Interviewer: The target is the CRISPR-associated protein Cas8c/Csd1, subtype I-C/Dvulg, from Lachnospiraceae, possibly a single domain: MSLNEESRNRDYLYGRLLAMADRIEYRTFDRDEDGKRVTNAKRYMNAFAQHPYQTWKVLEERIQPYLQKLDIKERNSYNKTLDEIYELFDEKEFTNNDRLEGLYLLGYHSQSYELKYRPKKAEEEKE

The starting antibody Fv, numbered sequentially along each chain, is: VH: EVKLQESGGGLVQPGGSLKLSCATSGFKSRSFPSYWVRQTPEKRLEWVAYINQDDTEIYYPDTVKGRFTISRDNAKNTLYLQMSRLKSEDTAMYYCARETLAFIIGYWGQGTTVTVSS VL: DIVLTQSPSSLSASLGDTITITCHASQNISLSLSWYQQKPGNIPKLLIYKVFNHKTGVPSRFSGSGSGTGFTLTISSLQPEDIATYYCQQTLDKLLTFGGGTKLEIK

What is the site like?

Designer: It is mostly helical. The heavy-chain loops meet target Tyr86, Phe89, Glu91 and Phe94, while light-chain CDR-L2 lies along target residues from Glu60 to Asn79. All structures and outcomes here are computed predictions, not measurements.

Interviewer: What does heavy-chain K28E + light-chain F52D do?

Designer: The design is far less likely to bind, by the model, with no reliable pose. Lys28 grazes target Arg8 in the reference, while Phe52 rests against target Gln64, Leu67, Gln68 and Arg75. A short, charged aspartate probably cannot replace that ring, though either mutation could be responsible.

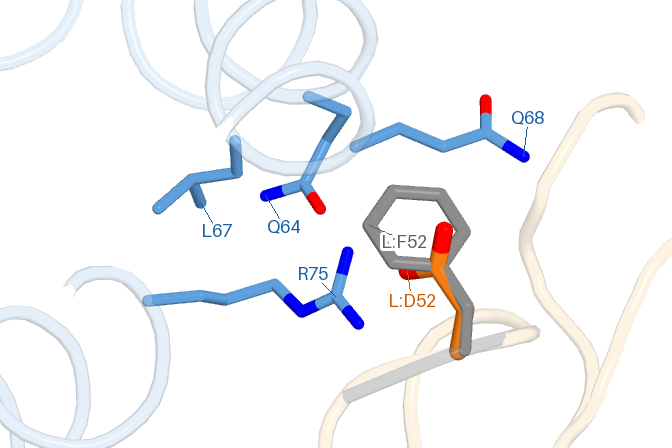
Light-chain F52D overlaid on the reference pose near target Gln64, Leu67, Gln68 and Arg75, with the old side chain gray, the new orange and target residues blue. Dashes in these pictures mark polar contacts in a single prediction; the text counts only contacts that most of the models share.

Interviewer: And light-chain S30Q + F52R?

Designer: The modelled interface deteriorates sharply, again without a dependable pose. Ser30 only brushes target Glu61 beforehand, so suspicion falls on Arg52, which would bring positive charge near target Arg75.

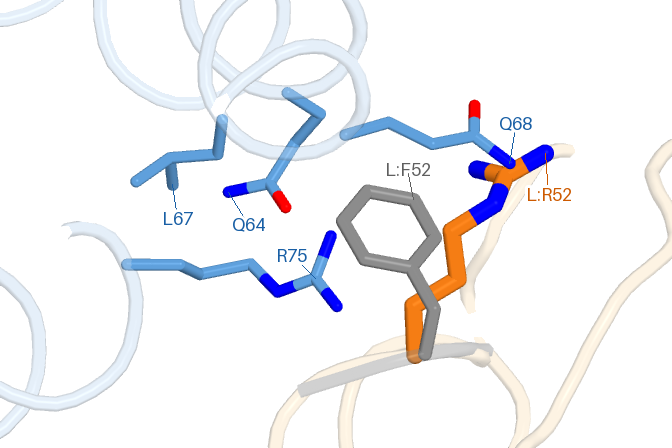
Light-chain F52R overlaid on the reference pose beside target Gln64, Leu67, Gln68 and Arg75.

Interviewer: What about heavy-chain Q53F + D55S?

Designer: This is a better predicted binder and becomes the reference. In CDR-H2, Gln53 contacts target Glu91; Phe53 also reaches Lys92, plausibly covering the nonpolar stems of both. Position 55 makes no lasting contact either way. The pose shifts, giving heavy-chain Lys28 and Ser31 backbone hydrogen bonds to target Arg8 and Glu91 respectively, and heavy-chain Arg98 a salt bridge to target Glu87.

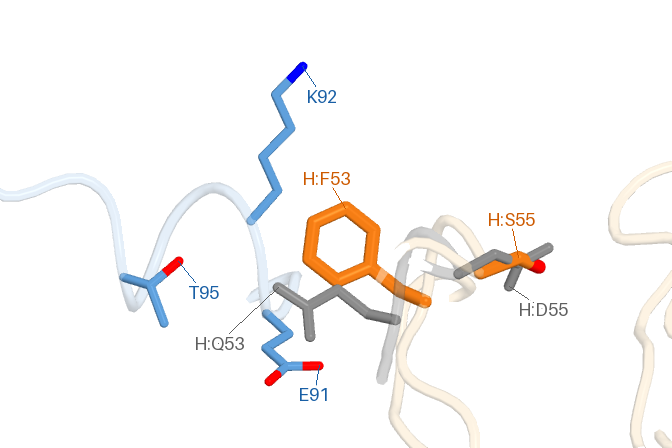
Heavy-chain Q53F + D55S with target Glu91, Lys92 and Thr95.

Interviewer: How does heavy-chain S31Y + light-chain S30I fare?

Designer: It is expected to hurt badly. Tyr31 gives up serine's packing on target Asp90 and backbone bond with Glu91. The pose moves, and heavy-chain Lys28 loses its bond to target Arg8. Light-chain position 30 stays uninvolved, so bulk in CDR-H1 is the likelier cause.

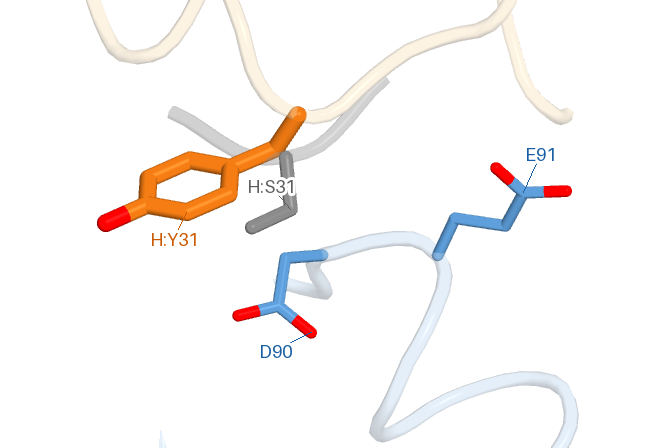
Heavy-chain S31Y with target Asp90 and Glu91.

Interviewer: And heavy-chain S29T + light-chain Y49L?

Designer: Binding becomes much less likely, by the model, and the placement is uncertain. In the reference, Ser29 hydrogen-bonds to target Asp90 and the Phe89 backbone, while framework Tyr49 skims target Asn79 and Asp83. Threonine's extra methyl may crowd the loop, but the effects cannot be separated.

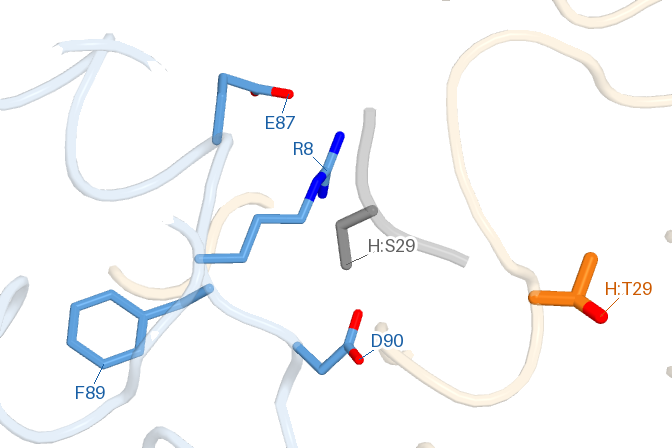
Heavy-chain S29T overlaid on the reference pose near target Arg8, Glu87, Phe89 and Asp90.

Interviewer: What happens with heavy-chain S31G + P33S?

Designer: The modelled interface improves, and both mutations carry forward. Gly31 surrenders serine's contacts, barely reaching target Glu91. But where Pro33 merely leans on Glu91, Ser33 hydrogen-bonds to it through backbone and side chain. Proline lacks both an amide hydrogen and a hydroxyl, which may explain the gain.

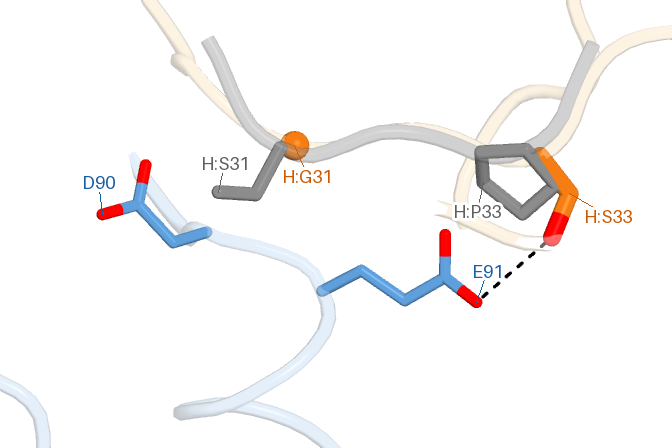
Heavy-chain S31G + P33S with target Asp90 and Glu91.

Interviewer: What about light-chain S30T + F52L?

Designer: It is a much poorer predicted binder. Leu52 keeps target Gln68 and Arg75 but misses Gln64 and Leu67, and light-chain Leu31 also leaves Gln64. Thr30 loses only a glancing contact with target Glu61. Hydrophobicity alone seems insufficient at position 52.

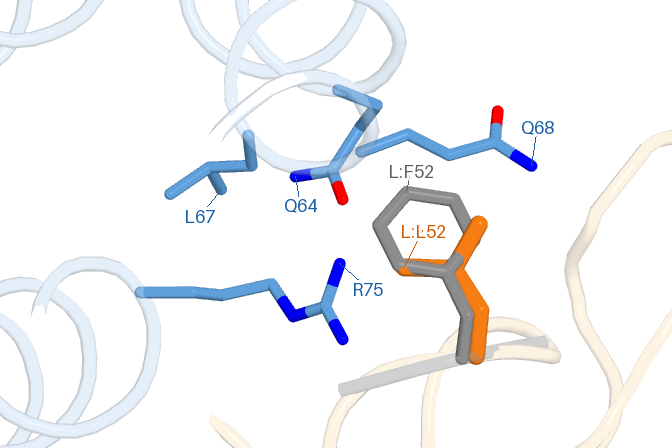
Light-chain F52L with target Gln64, Leu67, Gln68 and Arg75.

Interviewer: And heavy-chain E57K + light-chain H54L?

Designer: The predicted outcome is essentially unchanged, so the reference stays. Position 57 has no stable target contact with either charge. Leu54 settles against target Ile72, where histidine only brushes Ile72 and Asn76, without evident benefit.

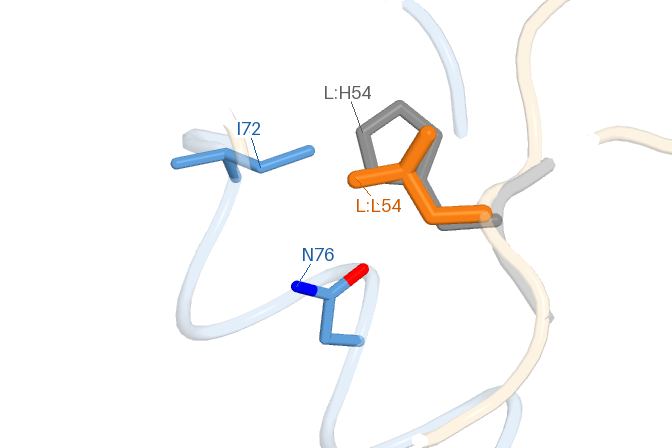
Light-chain H54L with target Ile72 and Asn76.

Interviewer: What does light-chain Y49W + F52L give?

Designer: The modelled interface deteriorates greatly. Trp49 sits more firmly on target Asn79 than tyrosine does, and heavy-chain Tyr107 gains packing on target Glu87. Yet Leu52 again misses target Gln64 and Leu67, a loss those gains apparently cannot offset.

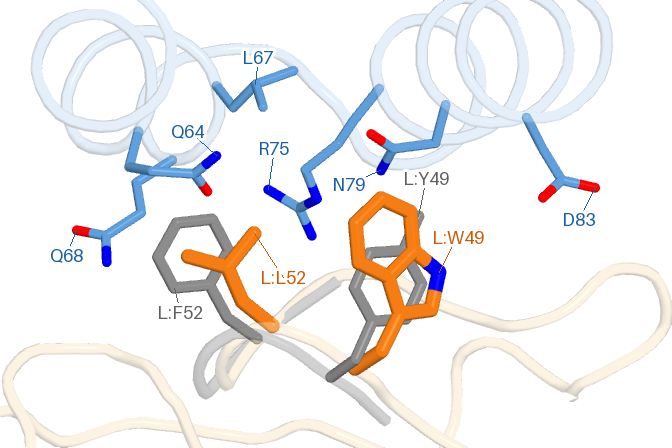
Light-chain Y49W + F52L with target Gln64, Leu67, Gln68, Arg75, Asn79 and Asp83.

Interviewer: How about heavy-chain S29T + G31W?

Designer: The pair is expected to hurt severely. Trp31 gains packing on target Arg8 and Asp90 and a backbone bond with Glu91, but Thr29 loses serine's light contacts. Heavy-chain Lys28 and Arg30 lose backbone bonds to target Arg8 and Asp90, and heavy-chain Ala102 leaves target Tyr86. The larger residues may unseat the loop.

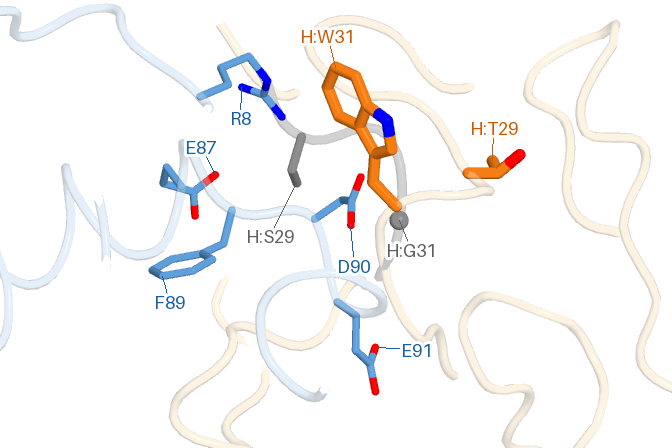
Heavy-chain S29T + G31W with target Arg8, Glu87, Phe89, Asp90 and Glu91.

Interviewer: And heavy-chain G31A + light-chain N53F?

Designer: By the model, it is far less likely to bind, and no convincing pose emerges. Gly31 hardly meets the target, but Asn53 hydrogen-bonds to target Gln64 and Asn79, which a phenyl ring cannot do. That is a plausible cause, although alanine could also disturb CDR-H1.

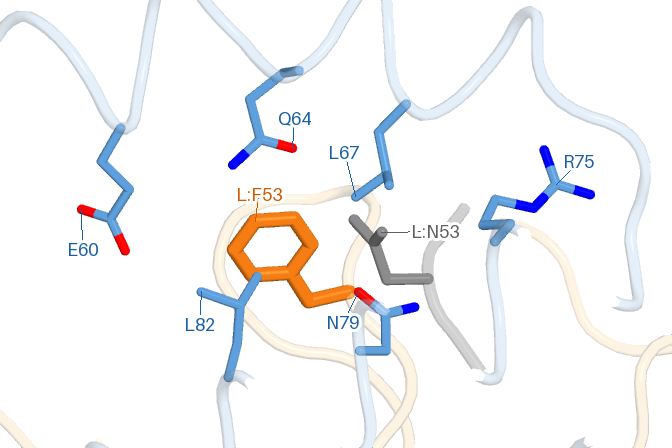
Light-chain N53F with target Glu60, Gln64, Leu67, Arg75, Asn79 and Leu82.

Interviewer: What about heavy-chain A102L + F103R?

Designer: These CDR-H3 mutations are expected to help, and they enter the reference. Leu102 keeps alanine's contact with target Tyr86 and extends to Glu60. Phe103 has no consistent partner, whereas Arg103 forms a salt bridge with target Glu91. Longer reach and complementary charge may both contribute.

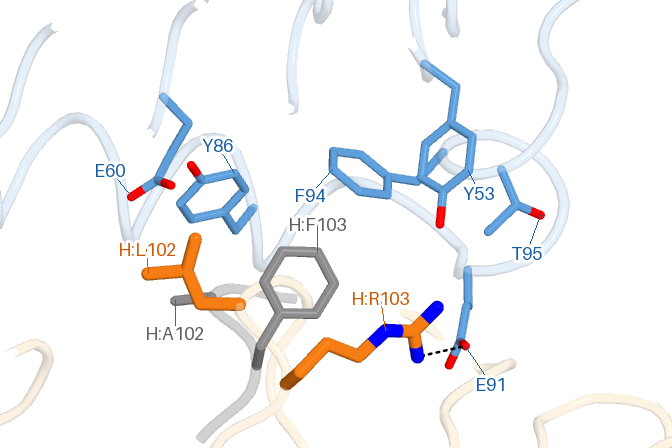
Heavy-chain A102L + F103R with target Tyr53, Glu60, Tyr86, Glu91, Phe94 and Thr95.

Interviewer: And heavy-chain G31N + light-chain F52L?

Designer: This is a far poorer predicted binder. Asn31, like glycine, only grazes target Glu91. Leu52 again misses target Gln64 and Leu67, light-chain Leu31 and Lys50 lose Gln64 too, and heavy-chain Ser29 loses its backbone bond with target Glu87. Gains elsewhere, including a bond from light-chain Tyr49 to target Asp83, seem not to compensate.

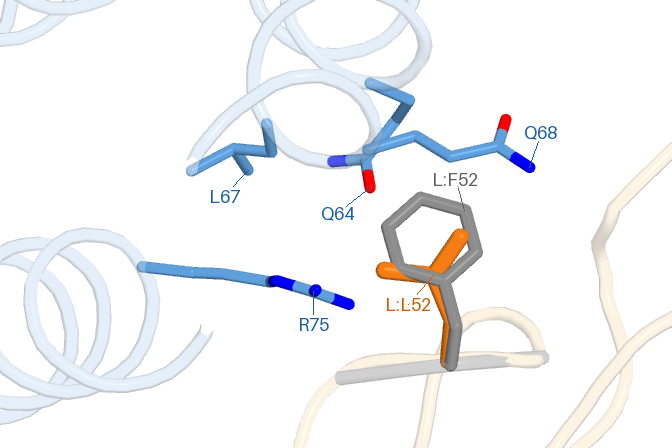
Light-chain F52L with target Gln64, Leu67, Gln68 and Arg75.

Interviewer: What does heavy-chain F53E + L101V do?

Designer: The modelled interface deteriorates. Glu53 retains the packing and hydrogen-bonds to the target Lys92 backbone, but puts negative charge beside Glu91. The shorter Val101 keeps target Tyr86 and Phe94 while losing Phe89 and Glu91, and heavy-chain Leu102 leaves target Glu60. Repulsion and thinner packing could both outweigh the new contacts elsewhere.

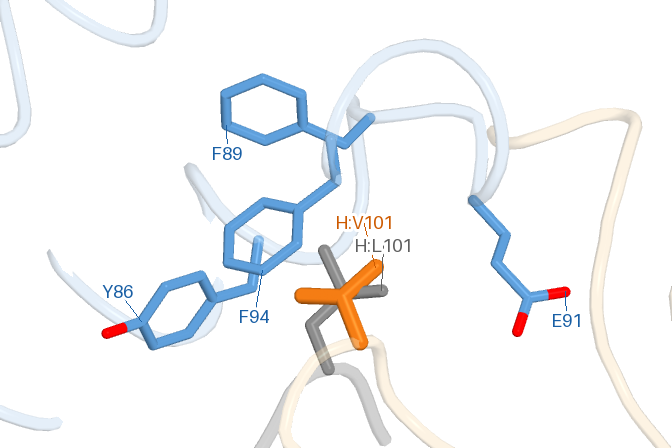
Heavy-chain L101V with target Tyr86, Phe89, Glu91 and Phe94.

Interviewer: And heavy-chain K28Y + light-chain F52Y?

Designer: It is less likely to bind, by the model. Tyr28 trades the backbone bond to target Arg8 for packing on Arg8 and Leu88, while heavy-chain Ser29 and Arg30 lose their backbone bonds. Tyr52 retains only target Gln68, suggesting that even an added hydroxyl fits poorly.

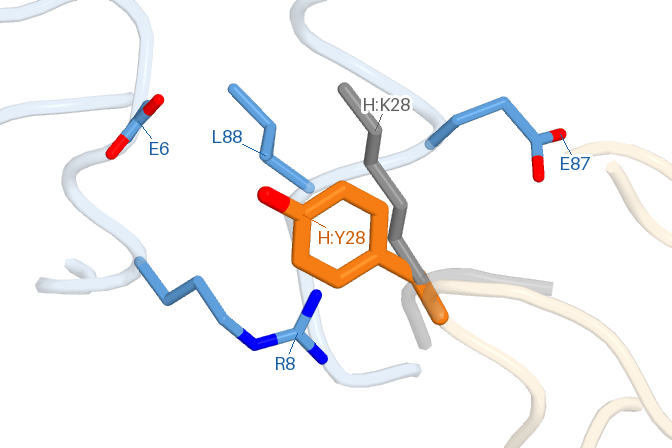
Heavy-chain K28Y with target Glu6, Arg8, Glu87 and Leu88.

Interviewer: Which design stands best overall?

Designer: The one carrying heavy-chain S31G + P33S + Q53F + D55S + A102L + F103R, with the light chain unchanged. It is a far better predicted binder than the start, with a confidently modelled interface: VH: EVKLQESGGGLVQPGGSLKLSCATSGFKSRGFSSYWVRQTPEKRLEWVAYINFDSTEIYYPDTVKGRFTISRDNAKNTLYLQMSRLKSEDTAMYYCARETLLRIIGYWGQGTTVTVSS VL: DIVLTQSPSSLSASLGDTITITCHASQNISLSLSWYQQKPGNIPKLLIYKVFNHKTGVPSRFSGSGSGTGFTLTISSLQPEDIATYYCQQTLDKLLTFGGGTKLEIK

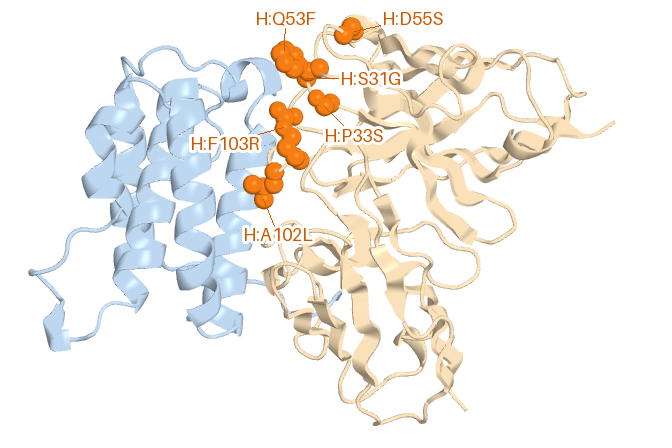
The final complex, with the target pale blue, the binder pale orange and side chains differing from the start as orange spheres.

Interviewer: What does this target want from a binder?

Designer: Mutations come in pairs, so individual roles are inferred. On the heavy chain, the predictions favor hydrogen bonding and positive charge around target Glu91, from Ser33 and Arg103, with Phe53 packed alongside. Arg98 and Tyr107 engage target Glu87, and Leu101 and Leu102 supply hydrophobic bulk around target Tyr86. Small residues at 29 and 31 seem to preserve CDR-H1's backbone bonds.

On the light chain, they favor Phe52 across target Gln64, Leu67, Gln68 and Arg75, polar Asn53 between target Gln64 and Asn79, and Lys50 paired with target Glu60. They argue against replacing light-chain Phe52 or Asn53, crowding CDR-H1, shortening heavy-chain Leu101 or adding negative charge beside target Glu91.